The target was a cupin domain-containing protein from Actinomycetes.

Target sequence: MTSEHELGDETAQEALEGVVGLVDVGEGLLRDARNQPARRAARTIMASTVMRSTLIALLDGAEMNEHASPPAATLQVVTGHVQLVVGGEQHDLRAGELVRIPPQRHGVRALADAVVLLTVALH

Starting minibinder: MTLYEQVKEFIKSLSPEEVNYDKKKGVYYPEGYLELKDEDGEPKPYYVKVIFPSEDFSKPKEIYIKELQ

A model of the two together, with the target as the first chain:
Amino acid sequence: MTSEHELGDETAQEALEGVVGLVDVGEGLLRDARNQPARRAARTIMASTVMRSTLIALLDGAEMNEHASPPAATLQVVTGHVQLVVGGEQHDLRAGELVRIPPQRHGVRALADAVVLLTVALH
Amino acid sequence: MTLYEQVKEFIKSLSPEEVNYDKKKGVYYPEGYLELKDEDGEPKPYYVKVIFPSEDFSKPKEIYIKELQ
């Protein structure tokens, strides 16, 4: 059983402008992450049938692991510092840097409080 | 496709890292901004939040959809 409910206007206003302040949204997600067991919080900021972008905040030491490889994806560091771990090798990424996520199983580990933008092609 | 069917397609594509946990309510939820087609086939912006009782994302408990603008 499902139902439709009206949600808060402040969230709607940020999306309606078409321009997303990734740093500001990310700071909010970092605050939310402190109340999450996994010490990360996410919000889909743009999605259509062909692509999805999700902003993810990771507190220092928090991790992301992917269960399945997306068809194509990039990871961009908006703030902070993370490591992409692939096949036991570590690759540092800092604010302003972007990498294509490899087809192999991989993980991301925050080396400081960090905000990343994950973009996935869905076709 | 209905809005509901389009949201179910979104759910199928989710990774666990894209889903939050609400400790007070004991539920899992993704949330965010999706472009969905309305009943006339026109793309419109929506805010969507989906509530799951567990990490089995095939069984949503509630789906909230709000058209923006």
């Amino acid at each position: 059983m499902t139902s439709e409910h009206e949600l808060g206007d402040e969230t709607a206003q940020e999306a309606l402008e078409g321009v997303v302040g990734l740093v500001d949204v990310g700071e909010g997600l970092l605050r939310d992450a402190r109340n999450q067991p996994a010490r990360r919080a996410a919000r889909t900021i743009m999605a259509s049938t062909v692509m999805r972008s999700t902003l993810i905040a990771l507190l220092d030491g928090a991790e992301m692991n992917e269960h399945a490889s997306p068809p194509a994806a990039t990871l961009q560091v908006v703030t902070g510092h993370v490591q992409l771990v692939v096949g036991g090798e570590q690759h540092d990424l800092r604010a302003g840097e972007l990498v294509r996520i490899p087809p192999q199983r991989h993980g991301v580990r925050a080396l400081a409080d960090a905000v990343v933008l994950l973009t996935v092609a869905l076709h | 496709m209905t809005l509901y069917e389009q949201v179910k397609e979104f759910i199928k594509s989710l990774s666990p890292e894209e889903v939050n946990y609400d400790k007070k309510k004991g539920v899992y939820y993704p949330e965010g901004y999706l472009e969905l087609k309305d009943e006339d086939g026109e793309p419109k912006p929506y805010y969507v939040k989906v509530i799951f009782p567990s990490e089995d994302f095939s069984k949503p408990k509630e789906i909230y959809i709000k058209e923006l603008q």

Everything said here about structures and binding comes from computed predictions rather than measurements.

## Mutant 1: positions 17, 34 and 68

We began with Glu17Arg/Leu34Glu/Leu68Ile in the binder. Glu17, in a loop, lay against target Met64; Leu34, on the second strand, rested on target Ala47; and Leu68, in the tail, grazed target Leu16. The mutant ranked far lower than the start, which remained the working design. No reliable complex emerged. New charges beside nonpolar target residues may have hurt, but no single edit could be blamed.

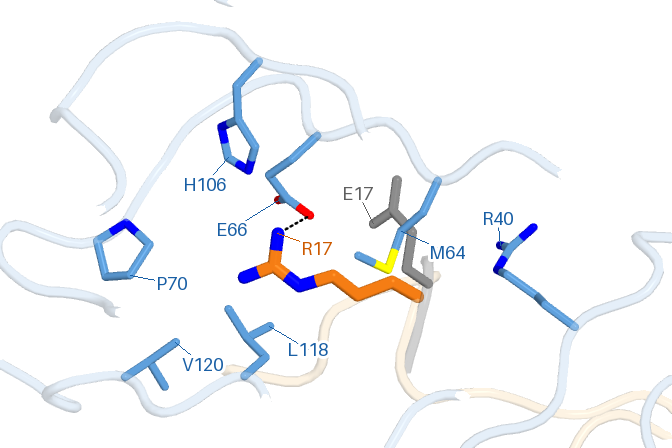
Glu17Arg is shown with target Arg40, Met64 and Leu118, the old side chain in gray, the new in orange and target residues in blue. Throughout, dashed lines are the polar contacts of just the one model drawn; the text counts only contacts that most of the models share.

## Mutant 2: position 65

Ile65Gly removed a side chain from the binder's fourth strand that had no lasting contact with the target. Computed binding went down. The glycine made no steady contact either, although binder Asn20 now met target Gln36. Perhaps a flexible glycine weakened the binder's own sheet.

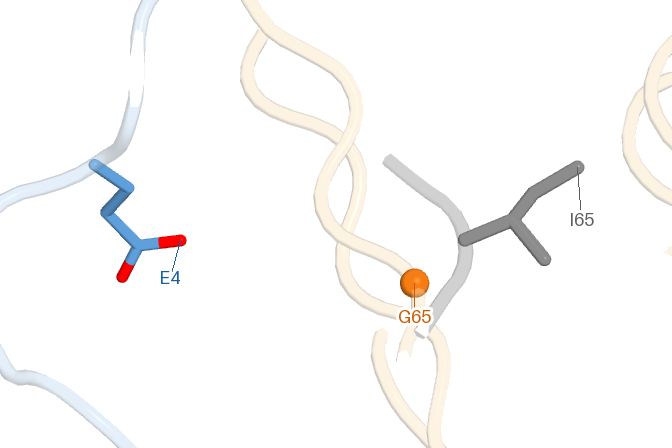
Ile65Gly is shown with target Glu4.

## Mutant 3: positions 17, 18 and 66

Next came Glu17Pro/Glu18His/Lys66Trp. In the binder's loop, Glu17 touched target Met64, while Glu18 formed a salt bridge with target Arg52 and a hydrogen bond with target Thr54. Lys66, on the fourth strand, had no regular partner.

This combination underperformed in silico. The proline still met target Met64 and the tryptophan reached target Glu6 and Leu7, but the histidine merely leaned on target Thr54, and binder Pro16 left target His67. The missing salt bridge was one plausible cost.

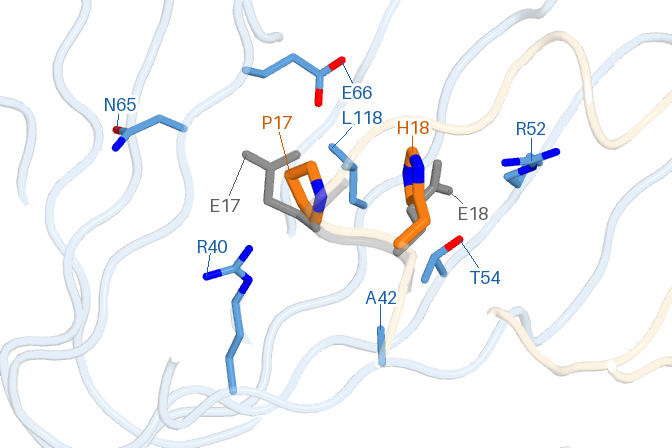
Glu17Pro/Glu18His is shown with target Arg40, Arg52 and Thr54.

## Mutant 4: positions 17 and 32

Glu17Asp/Gly32Gln shortened the acid beside target Met64 and replaced a second-strand glycine that brushed target Arg43 and Thr44. The pair was predicted to impair binding. The binder could not be placed with confidence, leaving both shorter reach and a crowded strand as possible causes.

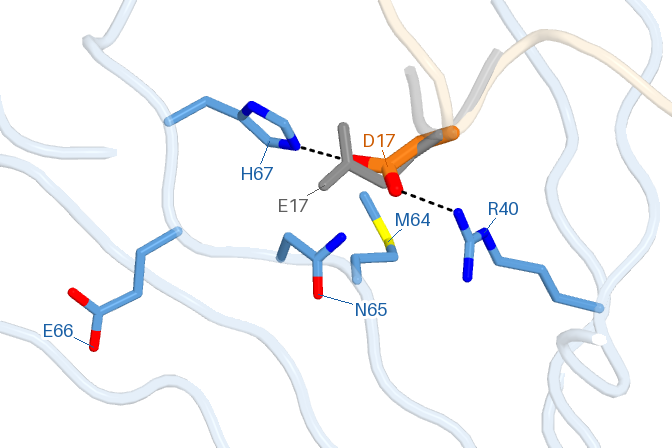
Glu17Asp appears with target Arg40, Met64 and His67.

## Mutant 5: positions 34, 35 and 66

In Leu34Ile/Glu35Ala/Lys66Glu, two edits fell beside target Ala47, which binder Leu34 rested against and binder Glu35 hydrogen-bonded backbone to backbone. Binder Lys66 had no steady contact. The mutant ranked lower, and its predicted complex was too uncertain to explain why.

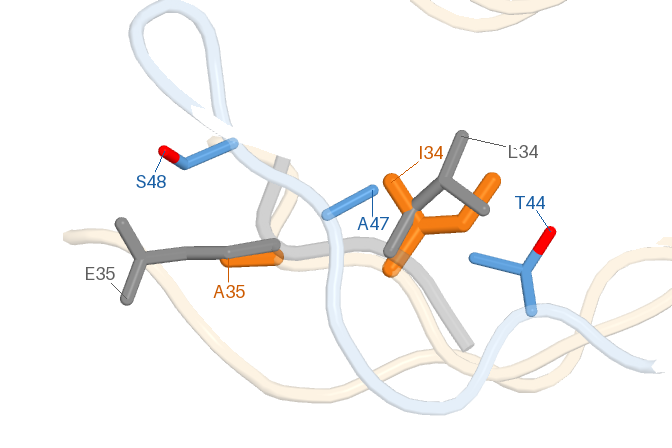
Leu34Ile/Glu35Ala appears with target Thr44, Ala47 and Ser48.

## Mutant 6: positions 31 and 63

Glu31Arg/Ile63Phe reversed the charge of a second-strand residue whose backbone paired with target Thr44, and enlarged a fourth-strand residue with no persistent target contact. Computed binding went down sharply. No dependable binding mode remained, so either the charge or the bulk might have been responsible.

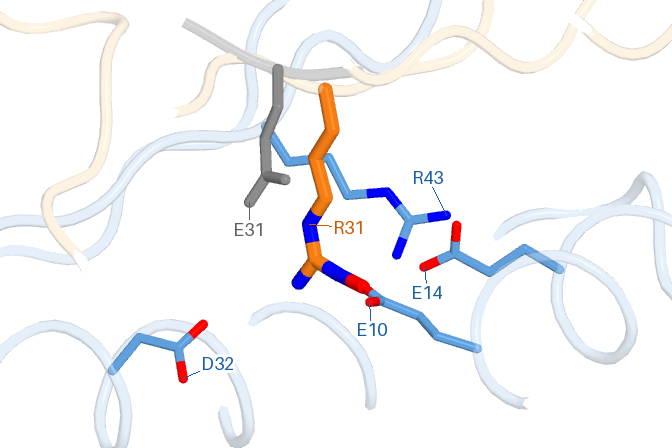
Glu31Arg is drawn with target Asp32 and Arg43.

## Mutant 7: position 18

Glu18Phe replaced the loop acid that engaged target Arg52 and Thr54. It underperformed the working design in silico and gave no trustworthy complex. Phenylalanine, like the earlier histidine, lacks a negative charge, which suggested that pairing with the target's arginine mattered.

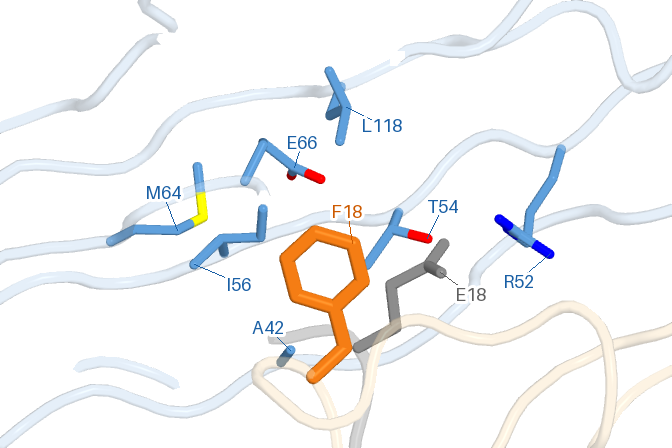
Glu18Phe is drawn with target Arg52, Thr54 and Ile56.

## Mutant 8: position 32

Gly32Asn changed only the glycine that skimmed target Arg43 and Thr44. This mutant ranked far lower, with no convincing placement on the target. Together with the earlier glutamine, it suggested that the paired strand had little room for a side chain here, or needed glycine's backbone freedom.

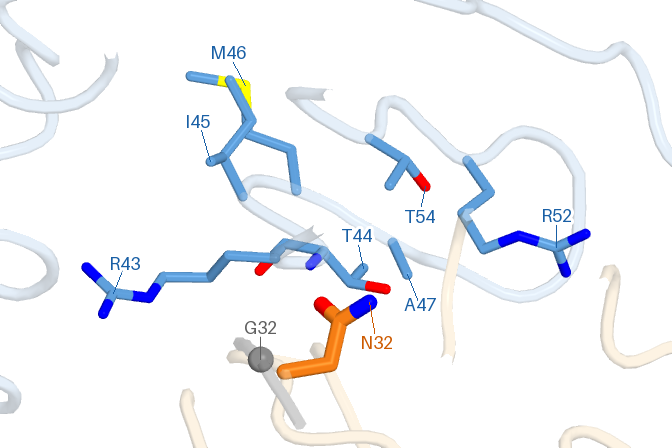
Gly32Asn is laid onto the earlier design's pose, with target Arg43, Thr44 and Ile45.

## Mutant 9: position 4

Tyr4Asp put an acid into the binder's first helix, at a site with no sustained target contact. Computed binding was essentially unchanged, and the edit was not kept. The aspartate also found no partner, consistent with a position outside the interface.

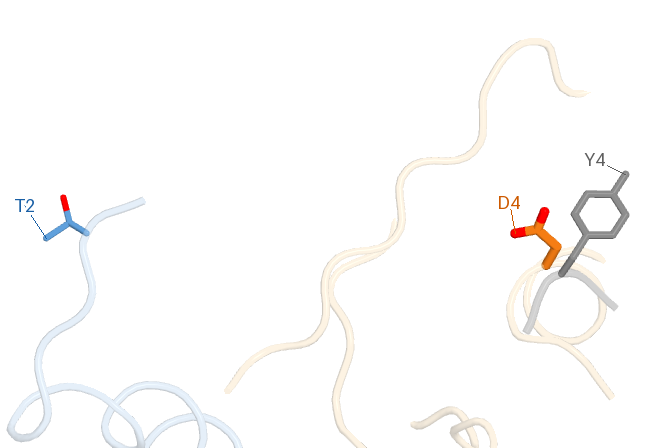
Tyr4Asp is shown with target Thr2.

## Mutant 10: positions 4, 64 and 67

Tyr4Val/Tyr64His/Glu67His combined that helix site with two on the fourth strand, none in steady contact with the target. The mutant outperformed the start in silico and became the working design. Its new residues were just as unengaged, so contacts did not explain the gain.

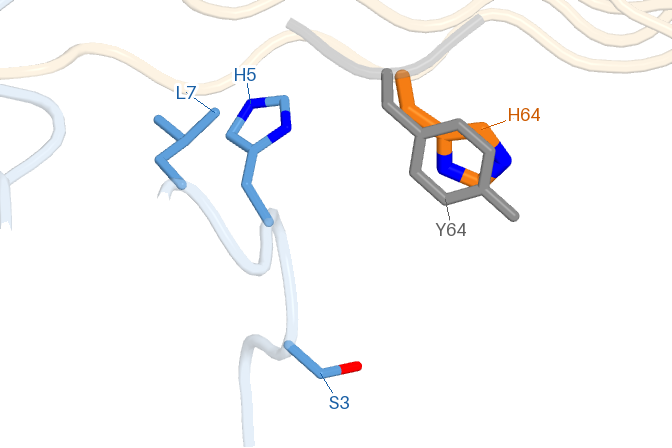
Tyr64His is shown with target Ser3, His5 and Leu7.

## Mutant 11: positions 13, 16 and 66

We then came to Ser13Arg/Pro16Tyr/Lys66Arg. Ser13, in the binder's helix, hydrogen-bonded to target Arg52 through both backbone and side chain. Binder Pro16 lay against target His67, while binder Lys66 had no fixed partner.

The modelled interface deteriorated. Binder Arg13 kept only the backbone bond and reached target Leu122, the tyrosine made glancing contacts, and binder Arg66 stayed unengaged. Binder Glu17 and Tyr33 gained contacts with target Asn65 and Ile45, respectively, while binder Glu18 loosened against target Thr54. A positive charge beside target Arg52 may have hurt, as may losing the rigid proline.

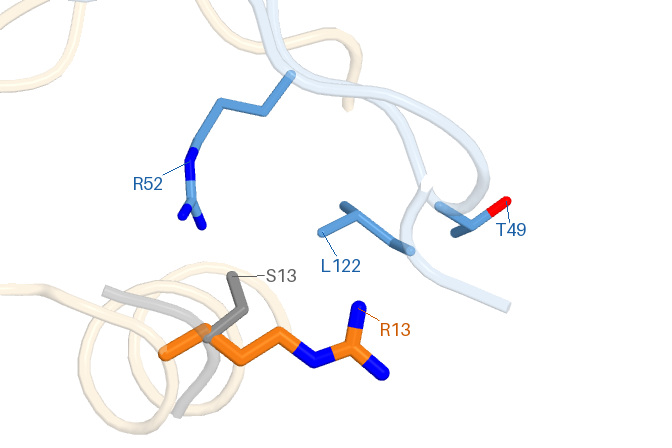
Ser13Arg appears with target Thr49, Arg52 and Leu122.

## Mutant 12: positions 13 and 15

Ser13Thr/Ser15Gln changed the serine bonded to target Arg52 and a loop serine without a steady partner. Computed binding went up, and both edits joined the working design. The threonine preserved the hydrogen bonding, while the glutamine lightly touched target His67 and Ala68. Keeping a small hydroxyl residue while extending the loop's reach may have helped, though neither edit was tested alone.

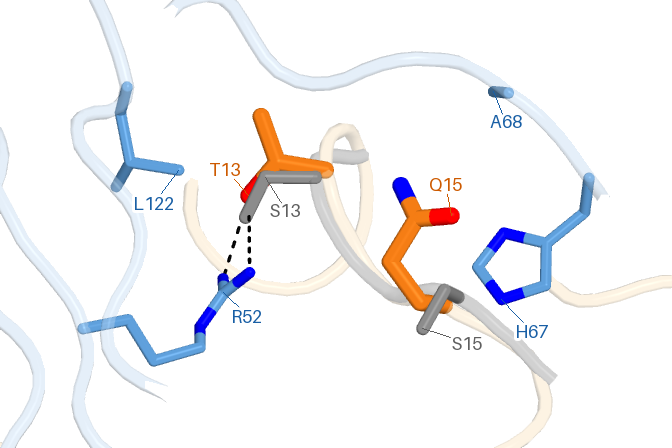
Ser13Thr/Ser15Gln appears with target Arg52, His67 and Ala68.

## Mutant 13: position 31

Glu31Arg returned by itself, at the residue paired with the backbone of target Thr44. It was predicted to impair binding severely. The backbone bond survived, a salt bridge formed to target Asp32, and binder Glu35 met target Met46. However, the new arginine also sat close to target Arg43, and that repulsion probably outweighed the gains.

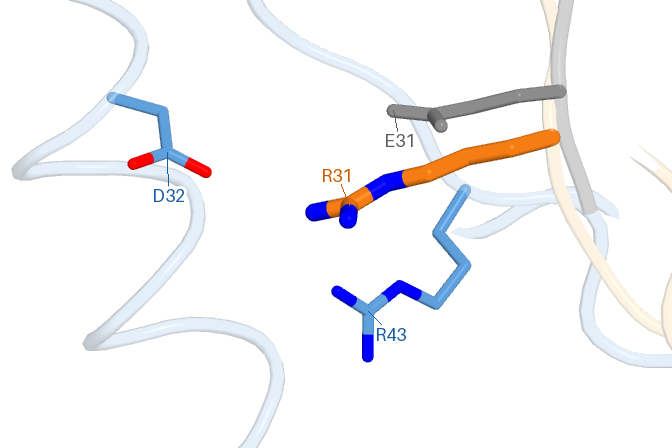
Glu31Arg is shown with target Asp32 and Arg43.

## Mutant 14: position 17

Glu17Tyr replaced a loop residue that by now lay against target Ile56 and Met64 and hydrogen-bonded to target His67. The modelled interface improved, making this the working design.

The tyrosine covered target Ile56, Met64 and Leu118. The bond to the histidine disappeared, as did the one between binder Glu18 and target Thr54. An aromatic ring likely suited this hydrophobic patch better than a charged group, an advantage that the earlier arginine, aspartate and small proline could not offer.

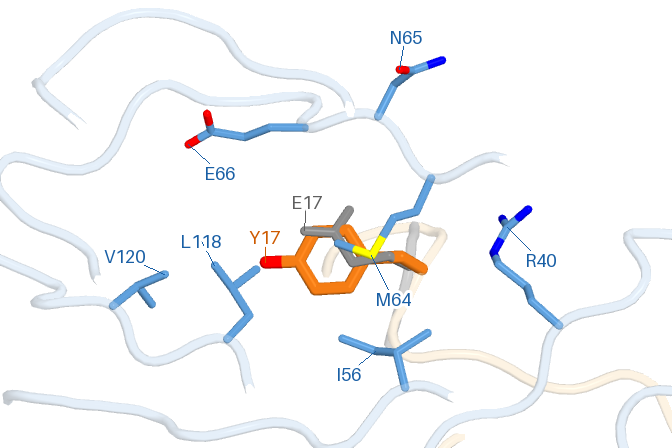
Glu17Tyr is drawn with target Ile56, Met64 and Leu118.

## Mutant 15: position 15

Gln15Tyr altered the loop glutamine, which in the working design now hydrogen-bonded to the backbone of target His67. The mutant ranked lower. The tyrosine settled against target Pro70 instead, and although binder Glu18 regained its bond to target Thr54, binder Phe10 lost a backbone bond to target Arg52. The ring's contact apparently did not repay the lost polar interactions.

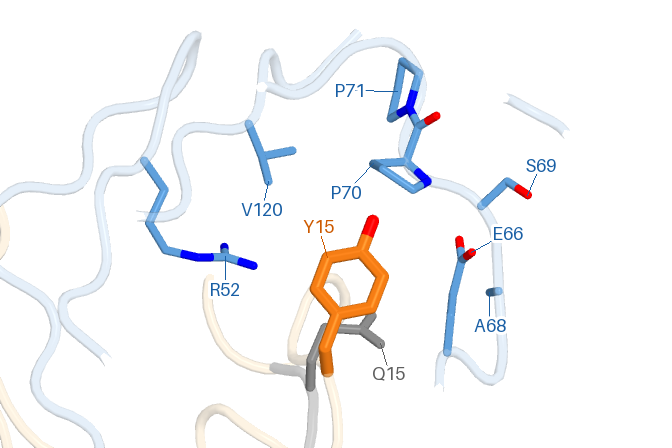
Gln15Tyr is drawn with target Arg52, Ala68 and Pro70.

## Mutant 16: position 10

Phe10Leu trimmed a helix residue that nestled against target Ala47 and Arg52 and bonded to that arginine through its backbone. Computed binding went down steeply. The leucine retained only the backbone bond, though binder Tyr17 gained contact with target Arg40 and binder Glu18 bonded to target Thr54. Hydrophobicity alone seemed insufficient: a broad, flat ring can lie against an arginine in a way leucine cannot.

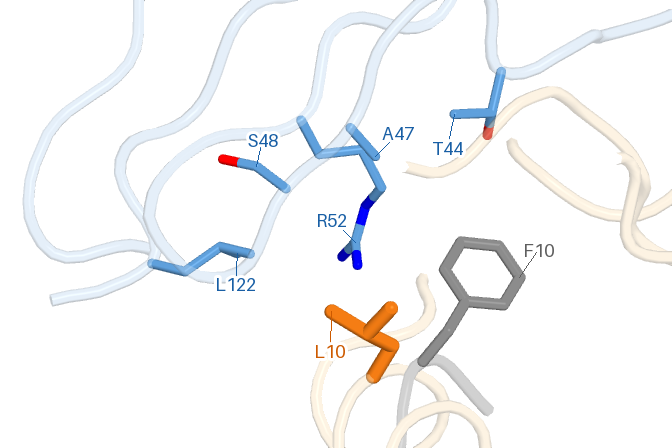
Phe10Leu is shown with target Ala47 and Arg52.

## Mutant 17: positions 10, 31 and 35

Phe10Gln/Glu31Asn/Glu35Leu replaced that same ring and the two strand acids whose backbones paired with target Thr44 and Ala47; binder Glu35 also touched target Ser48. The modelled interface deteriorated greatly.

The binder shifted but kept the backbone bonds at all three sites. The leucine lay against target Met46 and Ser48, and the loop gained the same contacts as with Phe10Leu. Losing the ring was again a likely cause, although the other edits may have contributed.

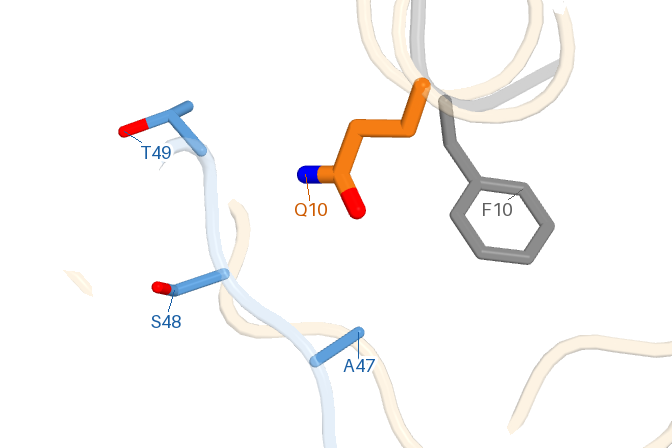
Phe10Gln is shown with target Ala47, Ser48 and Thr49, the old binder laid onto the new pose.

## Mutant 18: positions 21 and 34

Tyr21Ile/Leu34Lys edited the binder's first and second strands. Tyr21 rested on target Pro37 and made a backbone bond to target Gln36, while Leu34 touched target Ala47. In silico, the mutant underperformed by a wide margin.

Those local contacts persisted, and binder Lys23 and Ile63 gained contacts with target Pro37 and Ser3, respectively. Yet binder Phe10 lost its contact with target Ala47 and its backbone bond to target Arg52, so the damage may have been indirect.

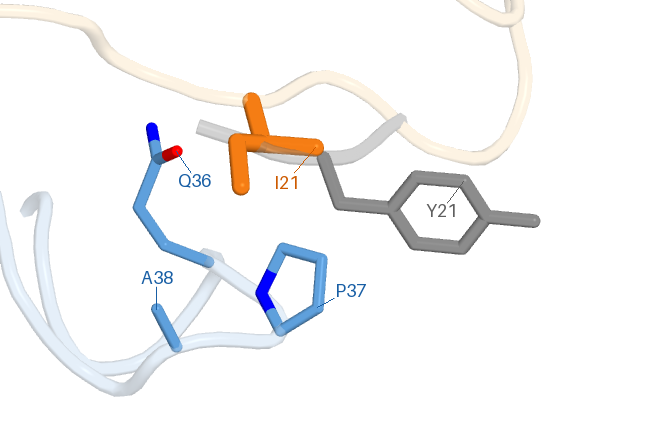
Tyr21Ile appears with target Gln36, Pro37 and Ala38.

## The resulting design

The best design was mutant 14, which ranked far higher than the start and carried Tyr4Val/Ser13Thr/Ser15Gln/Glu17Tyr/Tyr64His/Glu67His.

Final sequence: MTLVEQVKEFIKTLQPYEVNYDKKKGVYYPEGYLELKDEDGEPKPYYVKVIFPSEDFSKPKEIHIKHLQ

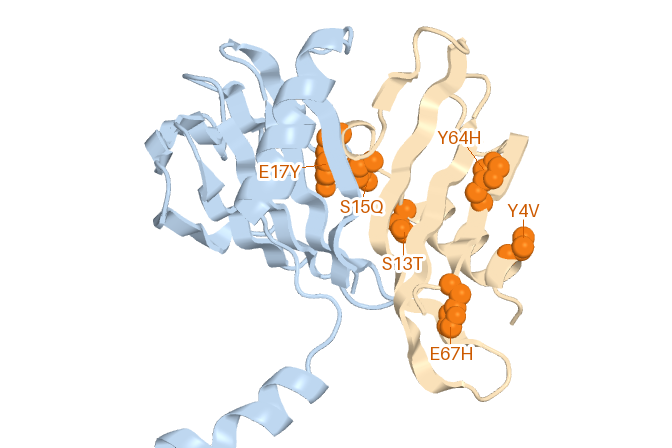
The whole final complex shows the target in pale blue and the binder in pale orange, with side chains that differ from the start as orange spheres.

So what did this target want? The predictions favored a binder strand whose backbone, at Glu31, Tyr33 and Glu35, paired with target Thr44 and Ala47, with glycine retained at binder position 32. Around it, binder Asn20, Tyr21 and Tyr47 hydrogen-bonded to target Ala42, Gln36 and Arg43, respectively.

They also favored surrounding target Arg52 with an aromatic ring at binder position 10, a small hydroxyl side chain at 13 and an acid at 18. In the binder's loop, they preferred glutamine at 15, reaching the backbone of target His67, and tyrosine at 17, covering target Ile56, Met64 and Leu118.

The changes to avoid in the binder, by these predictions, were above all losing the ring at 10, placing a positive charge at 31 and adding a side chain at 32. Removing the acid at 18 or putting glycine at 65 was also disfavored. Binder Tyr21 and Leu34 looked worth keeping, although they were only ever changed alongside other residues.